The surface of sorting nexin-17 that this nanobody covers combines a β-strand, which carries two arginines and a tryptophan, with one side of a nearby helix. All structures and outcomes here are computed, with a model judging each interface, and none is measured.

Target sequence: MRSLLQAVSDIERGWVQVNKEQLRQLKSLQEKVSKKEFIQLAQTLKYYGYLKFEPCITDFPEKGCQVIVSAGNNELNFQVKLPSEQMKEGSFKVTRMRCWRVTSSVPFSNGSGSPNKSEARLELAFEYLMSKDRLQWITISSPQAIMMSICLQSMVDELMVKKSGGSIKKVRDGRARGST

Starting nanobody: QVQLVESGGGLVQAGGSLRLSCAASGRTFGIRQMGWFRQAPGKEREIVGAIYLITGSTYYADSVRGRVTISRDYAQNTVYLQMNSLKPEDTAVYYCAASGTNLVGLDRIATGMEYWGQGTQVTVSS

Predicted complex (target, then binder):
């Protein structure tokens, strides 16, 4: 969030989910002009309802970056620590993902005799539309890759499956006139 | 590496029901999505619907919505297509397909399936 006014606007428009007590606390801090405390509280509320994964490794923006991934609000949020120690935050919207795949380097066929006890070789890769005509694969190396995949599928289901023609909340341009 | 075998096709009267099965065998541990497709004589193959195997989430083409249900056997890598209120227009060869990639949306599922069965004939008489 770039400013106090932007954080308040996001909450008032319902873009950040809050309960009544959290909203009361935010408005009280705003009235008391405690900018730092308000921004800190608003940042903790930004990811309300997200599932936060354990620290893992990504190749975005560059290979070997440590990342904390959180899933929610139709996105994967990345909190990335760059080699320079600079922290970056960004989100990948599920609506811009074309596909994803979980890869395991543990053979379950007759070669090993039994499954490997370790999950450390799991990797989730997703293909993302970075800009109009630029697709990029982004990779997360994590023992929790399967759980991340389940979260992605759950978010896709919520967006697409139930009411393709009868979505509960759609913003529609060009709806017939006479409706408000 | 992965083999898909459809069964349960046959002749059925209009208004009737039919249940197709698809058994997956071989190296199935990486399969994440399965789908049903059909090809009527002289037409291009089209998607009927798909299922994400871990969660059981299903998606259907508009042409069959409300008349078909995809389900799975929790104990095996088998998926089913239940078809109800069958019409002569449903006459086609029905194919099972599978992918280890989670494809987003029916358009990508329709073009991105990795493994295909040989098909089973469904004929709906009037």
């Amino acid at each position: 969030m770039r400013s106090l006014l932007q954080a308040v606007s996001d909450i008032e428009r319902g873009w950040v989910q809050v309960n009544k007590e959290q909203l009361r606390q935010l408005k009280s801090l705003q009235e008391k002009v405690s900018k730092k405390e308000f921004i800190q509280l608003a940042q903790t509320l930004k990811y309300y309802g997200y599932l936060k994964f354990e620290p893992c490794i990504t190749d975005f923006p560059e290979k070997g970056c440590q990342v904390i991934v959180s899933a929610g609000n139709n996105e994967l949020n990345f909190q990335v620590k760059l080699p320079s120690e600079q922290m970056k935050e960004g989100s990948f919207k599920v609506t811009r993902m074309r596909c994803w795949r979980v890869t395991s380097s543990v053979p379950f066929s007759n070669g090993s005799g039994s499954p490997n006890k370790s999950e450390a070789r799991l990797e989730l890769a997703f293909e993302y539309l970075m800009s109009k005509d630029r697709l990029q694969w982004i990779t997360i190396s994590s023992p929790q890759a399967i759980m991340m995949s389940i979260c992605l599928q759950s978010m896709v289901d919520e967006l697409m499956v139930k009411k393709s023609g009868g979505s509960i909340k759609k913003v529609r341009d060009g709806r017939a006139r006479g409706s408000t | 590496q992965v083999q898909l075998v459809e069964s349960g096709g046959g002749l059925v009267q209009a208004g009737g029901s039919l249940r197709l099965s698809c058994a997956a065998s071989g190296r199935t541990f990486g399969i994440r999505q399965m789908g049903w497709f059909r090809q009527a004589p002289g037409k291009e193959r089209e998607i009927v619907g798909a299922i994400y195997l871990i969660t059981g989430s299903t998606y259907y083409a508009d042409s069959v919505r409300g008349r078909v249900t995809i389900s799975r056997d929790y104990a095996q890598n088998t998926v089913y297509l239940q078809m109800n209120s069958l019409k002569p227009e449903d006459t086609a060869v029905y194919y099972c397909a599978a992918s280890g990639t989670n494809l987003v949306g029916l358009d990508r599922i329709a073009t991105g399936m990795e493994y295909w069965g040989q098909g089973t004939q469904v004929t709906v008489s009037s």

Residues are numbered sequentially along each chain, not by an antibody scheme. At the start, the binder's CDR3 loop runs along the target's strand from R98 to R101, while CDR2 meets the helix at I150, Q153 and D157. Every swap is in the binder, and each variant is made from the best design so far and compared with it.

What happens when E114D shortens an acidic side chain in CDR3?

The variant ranks worse. The binder's E114 forms a salt bridge with the target's R101, and with aspartate the model finds no reliable placement for the nanobody. The charge is unchanged, so the extra reach of glutamate probably matters.

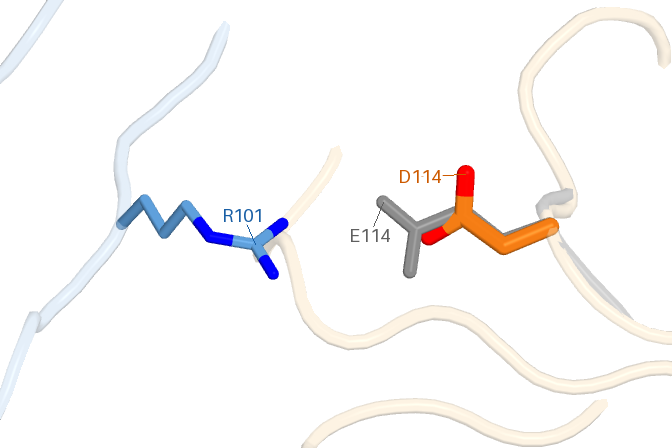
E114D beside the target's R101, with the old side chain in gray, the new one in orange and the target in blue. Throughout, dashed lines are the polar contacts of just the one model drawn; the text follows the consensus of the predictions, so the two can differ.

How does S57N+T58F fare in CDR2?

It brings a predicted loss. The binder's S57 hydrogen-bonds to the target's D157, while T58 has no lasting contact. After the swaps, the binding geometry is uncertain. Asparagine may fit less well than the small serine, but the new phenylalanine could also be responsible.

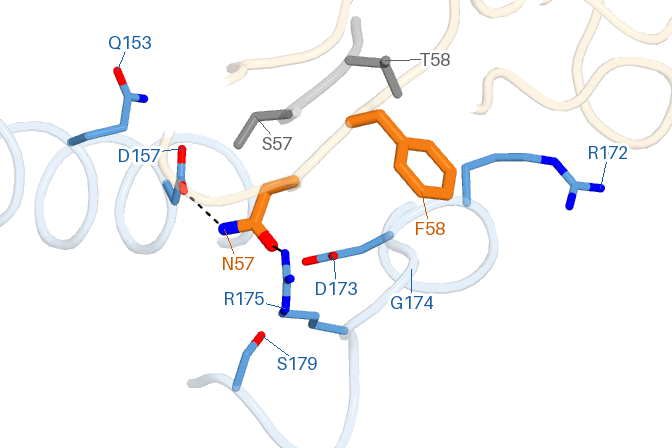
S57N+T58F, with target residues including Q153 and D157.

What does R108N do in CDR3?

It gives a large predicted gain and becomes the best design so far. The binder's R108 lies against the target's R98, putting two positive charges close together. Neutral asparagine still touches R98, presumably without the repulsion. As the nanobody resettles, its Y59, V104 and L106 gain packing against the target's D157, M97 and M160 respectively, while its I54 leaves the target's I150.

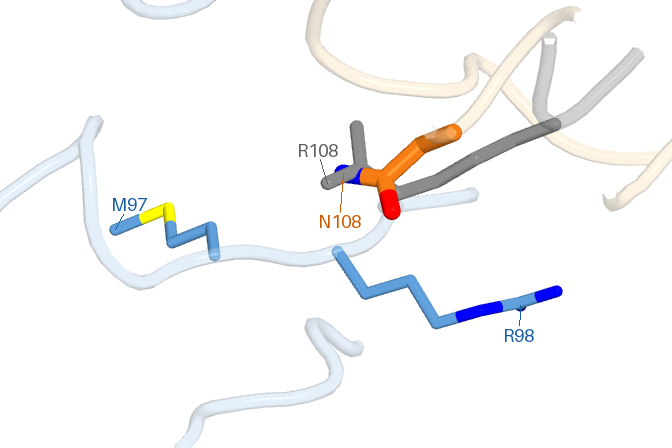
R108N with the target's M97 and R98.

What if G100Y+G105Y replaces two CDR3 glycines with tyrosines?

The result ranks far worse. The binder's G100 only grazes the target's R101, and G105 only grazes the target's M160. With both rings added, no convincing complex emerges. The glycines may supply room or backbone flexibility that the loop needs, though their roles cannot be separated here.

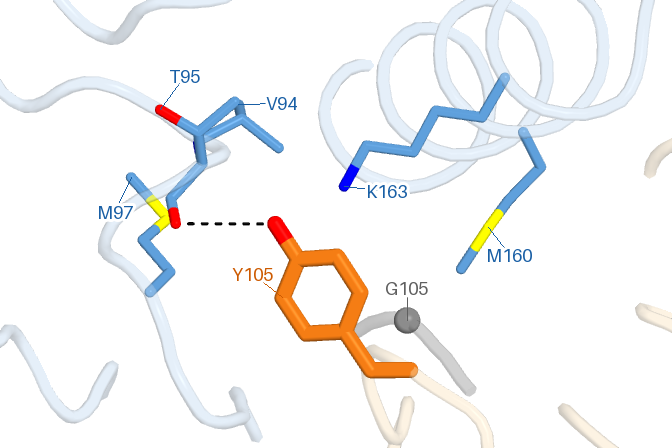
G105Y, with target residues including V94, M97, M160 and K163.

And G100E+N108A, which adds an acid and trims the asparagine?

This is a large predicted loss. The binder's E100 makes no lasting contact with the target, and A108 hardly reaches the target's R98. The nanobody moves, and although new contacts appear, its Y59 loses a hydrogen bond to the target's Q153 and its N102 loses one to the backbone of the target's W100. Either swap could be the cause.

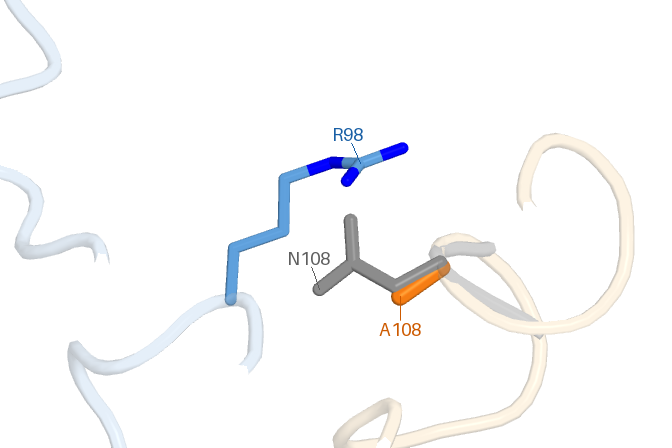
N108A beside the target's R98.

How does T101D, an acid facing a target arginine, turn out?

It ranks worse. The binder's T101 rests against the target's C99 and R101. Aspartate keeps the C99 contact and forms a salt bridge with R101, but the binder shifts and its Y59 stops packing against the target's D157. The ion pair may not repay the cost of drawing a charge out of water.

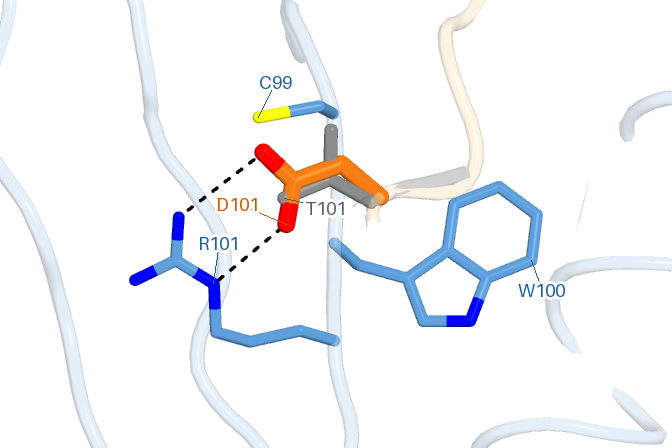
T101D with the target's C99, W100 and R101.

What comes of V104I+N108D?

A predicted loss. The binder's V104 nestles among the target's M97, R98, W100 and V156 and pairs with the backbone of R98. Isoleucine keeps all this and also reaches the target's C99 and K170, while the binder's D108 forms salt bridges with R98 and K170. Elsewhere, the binder's Y59 loses its hydrogen bond to the target's Q153. The richer local contacts do not explain the outcome.

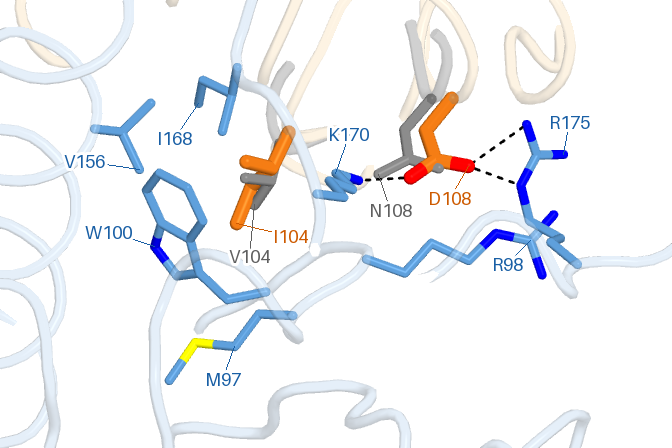
V104I+N108D, with target residues including M97, R98, W100, V156 and K170.

Back in CDR2, what is the effect of Y52F+T58R?

The pair ranks better and is carried forward. Without its hydroxyl, the binder's ring at 52 still lies against the target's W100 and Q153. The binder's T58 brushes the target's I168 and K169, whereas R58 has no consistent partner. A less polar ring may suit the tryptophan, but the nanobody also shifts, and neither swap can be credited alone.

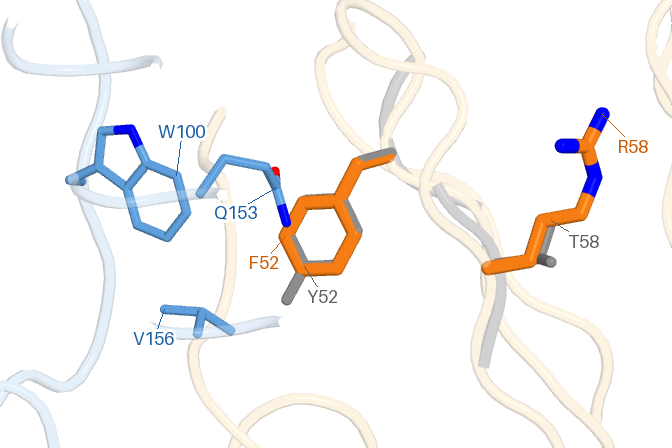
Y52F+T58R with the target's W100, Q153 and V156.

Where does T101I+D107Y rank?

Far worse than the best design so far. Isoleucine at binder position 101 extends threonine's packing on the target's C99 and R101 to W100 and W137. The binder's D107 has only a glancing contact with the target's V171, and tyrosine holds none. In the altered arrangement, the binder's R58 and R65 find partners, but its R32, in CDR1, loses a hydrogen bond to the backbone of the target's V102. This variant alone cannot show which swap is costly.

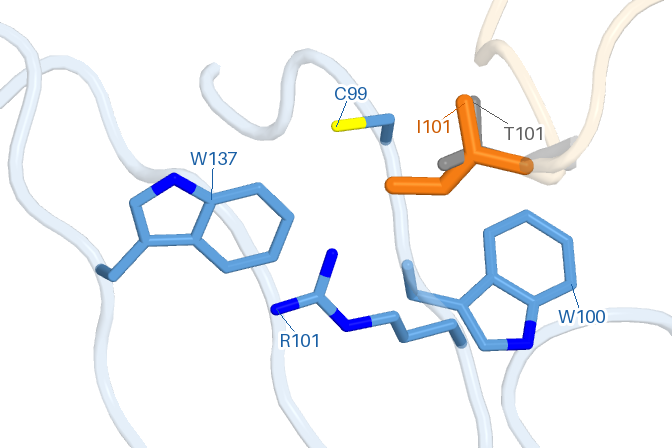
T101I with the target's C99, W100, R101 and W137.

What about Y59P+N108T?

The predicted loss is large. The binder's Y59 hydrogen-bonds to the target's D157 and lies against D157 and M160, and proline keeps none of this. T108 still touches the target's R98. The binder also moves, giving up contacts with the target's W100 and V102 while gaining others on the helix. Removing the tyrosine, or putting proline's constraint into the backbone, is a plausible cause, though threonine may contribute.

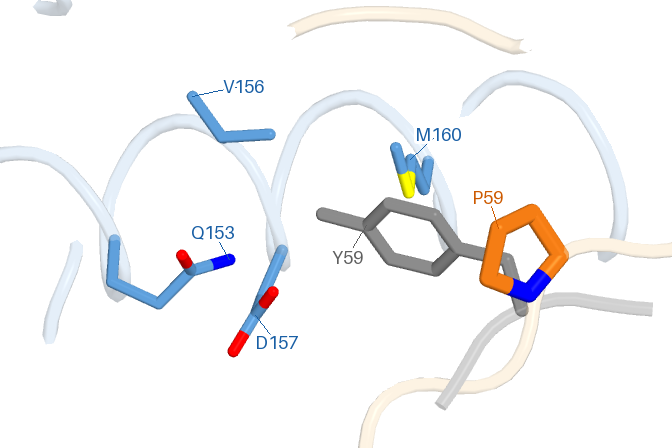
Y59P with the target's Q153, V156, D157 and M160.

How does N108D do on its own?

It ranks far worse. Aspartate keeps asparagine's packing against the target's R98 and adds a salt bridge. However, the nanobody shifts, its R32 loses the hydrogen bond to the target's V102, and its F52 comes off the target's W100. Since both arginine and aspartate rank below asparagine, this position seems to prefer a neutral side chain to either charge.

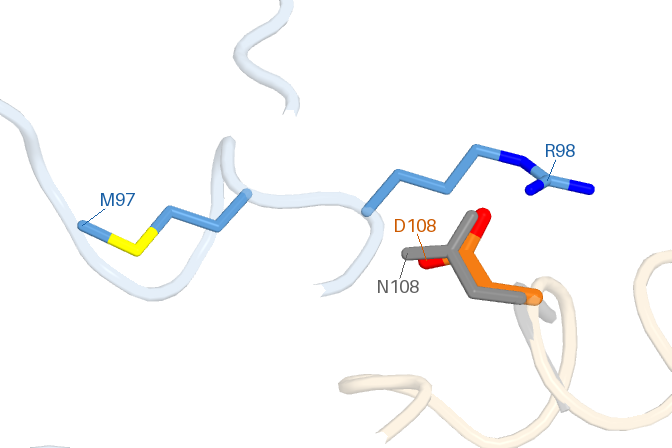
N108D with the target's M97 and R98.

What does the single swap G100Q change?

It leads to a predicted loss. Like the glycine, the binder's Q100 makes only faint contact with the target's R101, but the nanobody sits differently. Contacts offer little explanation. Tyrosine, glutamate and glutamine at this position all belong to lower-ranked variants, which suggests that the loop's shape depends on glycine.

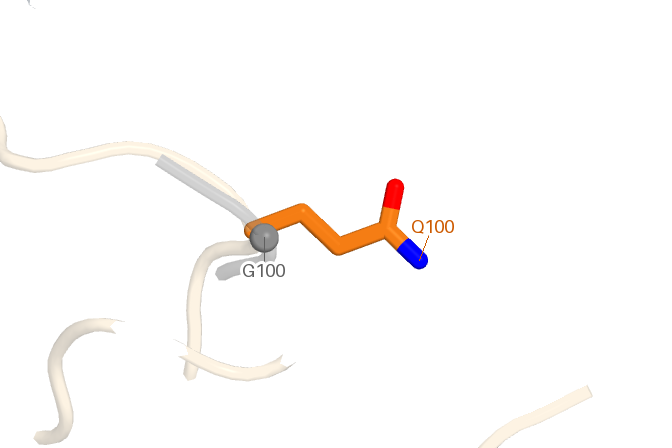
G100Q, with no target residue near enough to be drawn.

What follows from adding hydrophobic side chains with S57I+G105L?

The variant ranks far worse, and the model cannot place it with confidence. Isoleucine lacks the hydroxyl with which the binder's S57 bonds to the target's D157. Leucine adds bulk where the binder's G105 just skims the target's M160. Lost hydrogen bonding, crowding or both could be responsible.

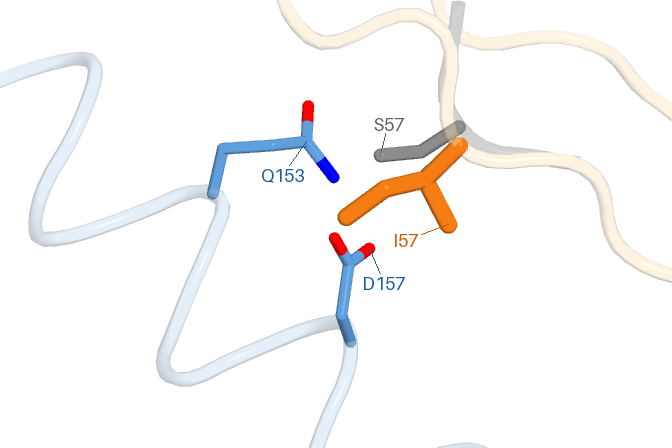
S57I with the target's Q153 and D157.

How is N102R received in the middle of CDR3?

With a large predicted loss. The binder's N102 packs against the target's W100 and hydrogen-bonds to its backbone through both main chain and side chain. With arginine, no dependable complex is found. A compact amide suits the exposed edge of a strand, whereas arginine is probably too long and brings positive charge to an already basic stretch.

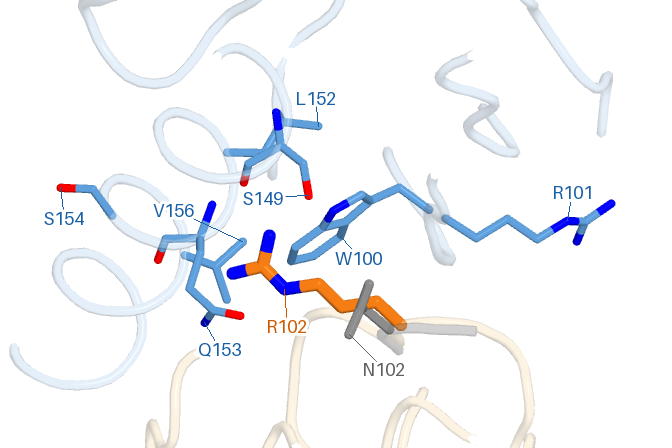
N102R, with target residues including W100, R101 and Q153.

What does D107Y do without an accompanying swap?

It ranks far worse. The binder's D107 scarcely meets the target's V171, Y107 has no stable contact, and the nanobody shifts. Direct contacts do not account for this, so the aspartate may help shape CDR3. This swap could also explain the loss with T101I+D107Y, leaving the effect of that isoleucine unknown.

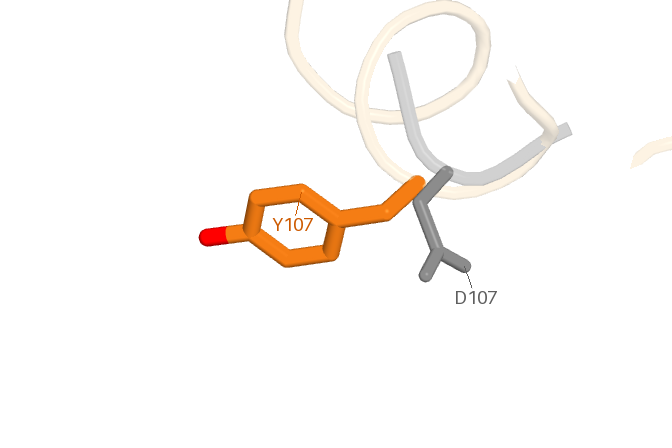
D107Y, with no target residue close enough to appear.

How does CDR3 respond to T101Y+L106P?

With a predicted gain, making this the best design so far. The binder's Y101 keeps threonine's contacts with the target's C99 and R101, reaches W137 and hydrogen-bonds to R101. P106 gives up leucine's packing on the target's M160, and as the binder resettles, its Y59 loses the hydrogen bond to the target's D157. The tyrosine may cover this patch better and the proline may stiffen the loop, but neither is tested alone.

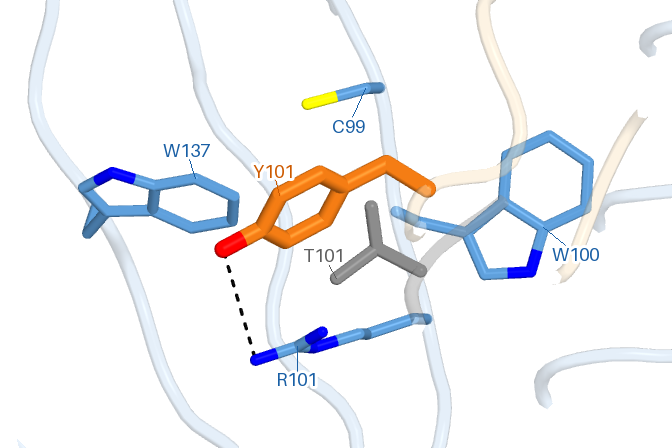
T101Y with the target's C99, W100, R101 and W137.

What happens when T55F puts a ring next to the target's helix?

The ranking is about the same, and the swap is not kept. The binder's T55 touches and hydrogen-bonds to the target's Q153. Phenylalanine trades that bond for packing against both I150 and Q153, and with a shift in position the binder's L103 meets the target's C99. The polar contact lost and the packing gained may roughly cancel.

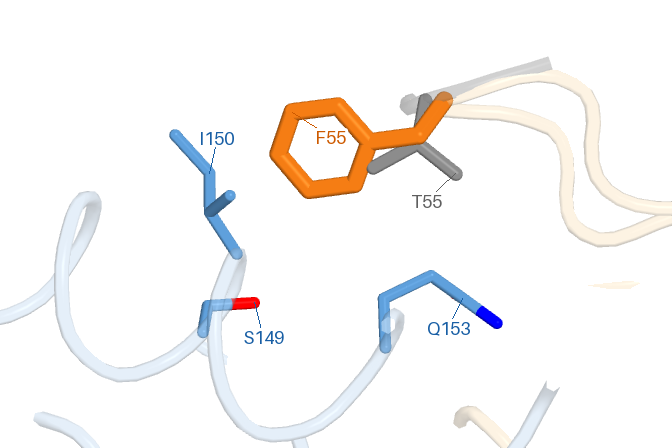
T55F with the target's S149, I150 and Q153.

And what of two aromatic swaps in CDR3, N102F+V104W?

Together they rank far worse. The binder's N102 and V104 pair with the target's backbone at W100 and R98, and the valine also fits against the target's M97 and V156. With the rings in place, the model settles on no trustworthy arrangement. Phenylalanine cannot make asparagine's side-chain hydrogen bond, and tryptophan may be too large for valine's space, so either could disrupt the pairing.

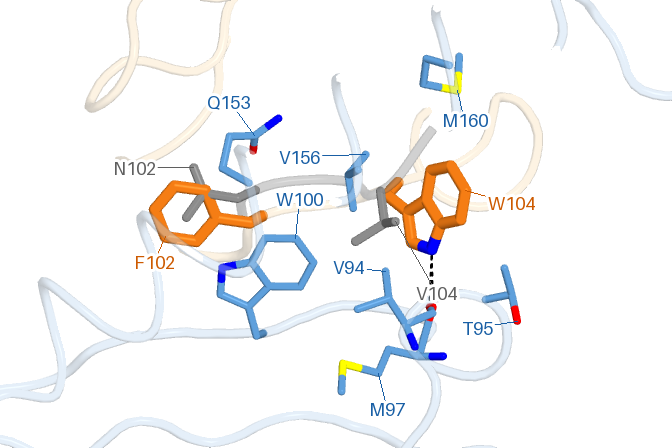
N102F+V104W, with target residues including M97, W100, V156 and M160.

The best design overall carries Y52F+T58R+T101Y+L106P+R108N. It ranks far better than the starting nanobody, and its interface is predicted with confidence.

Final sequence: QVQLVESGGGLVQAGGSLRLSCAASGRTFGIRQMGWFRQAPGKEREIVGAIFLITGSRYYADSVRGRVTISRDYAQNTVYLQMNSLKPEDTAVYYCAASGYNLVGPDNIATGMEYWGQGTQVTVSS

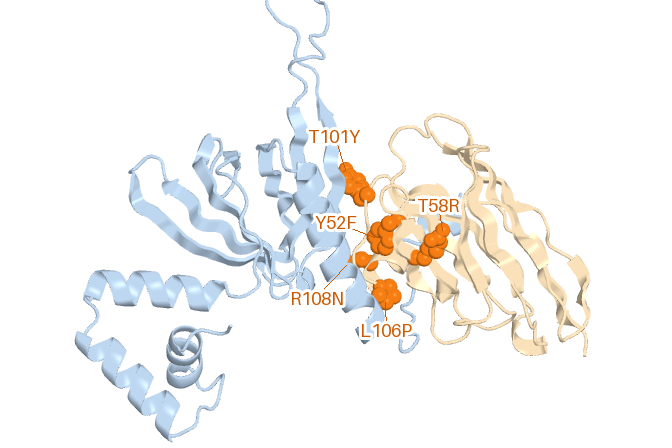
The whole final complex, with the target in pale blue, the binder in pale orange and the side chains that differ from the start as orange spheres.

What, then, does this target want from a binder?

Along the target's strand, the predictions favor backbone pairing with R98 and W100, supplied by a compact hydrophobic valine at binder position 104 and an asparagine at 102. Neutral asparagine at 108 is preferred beside the target's R98, and it is the only swap to give a predicted gain by itself. Tyrosine at binder position 101, introduced together with P106, covers the target's C99, R101 and W137, while the binder's R32 bonds to the backbone of the target's V102.

On the helix, the favored design uses aromatic rings and a small hydroxyl. The binder's F52 bridges the target's W100, Q153 and M160, its Y59 lies against M160 and S164, and its S57 hydrogen-bonds to D157. Binder position 55 accepts threonine or phenylalanine beside the target's Q153.

The predictions argue against either charge at binder position 108, aspartate at 101, and large side chains at 102 or in place of the glycines at 100 and 105, although some of this evidence comes from paired swaps. They also favor keeping the binder's D107 and E114. Above all, the target's arginines are no reason to add acids: every variant that gains a salt bridge to R98 or R101 ranks worse.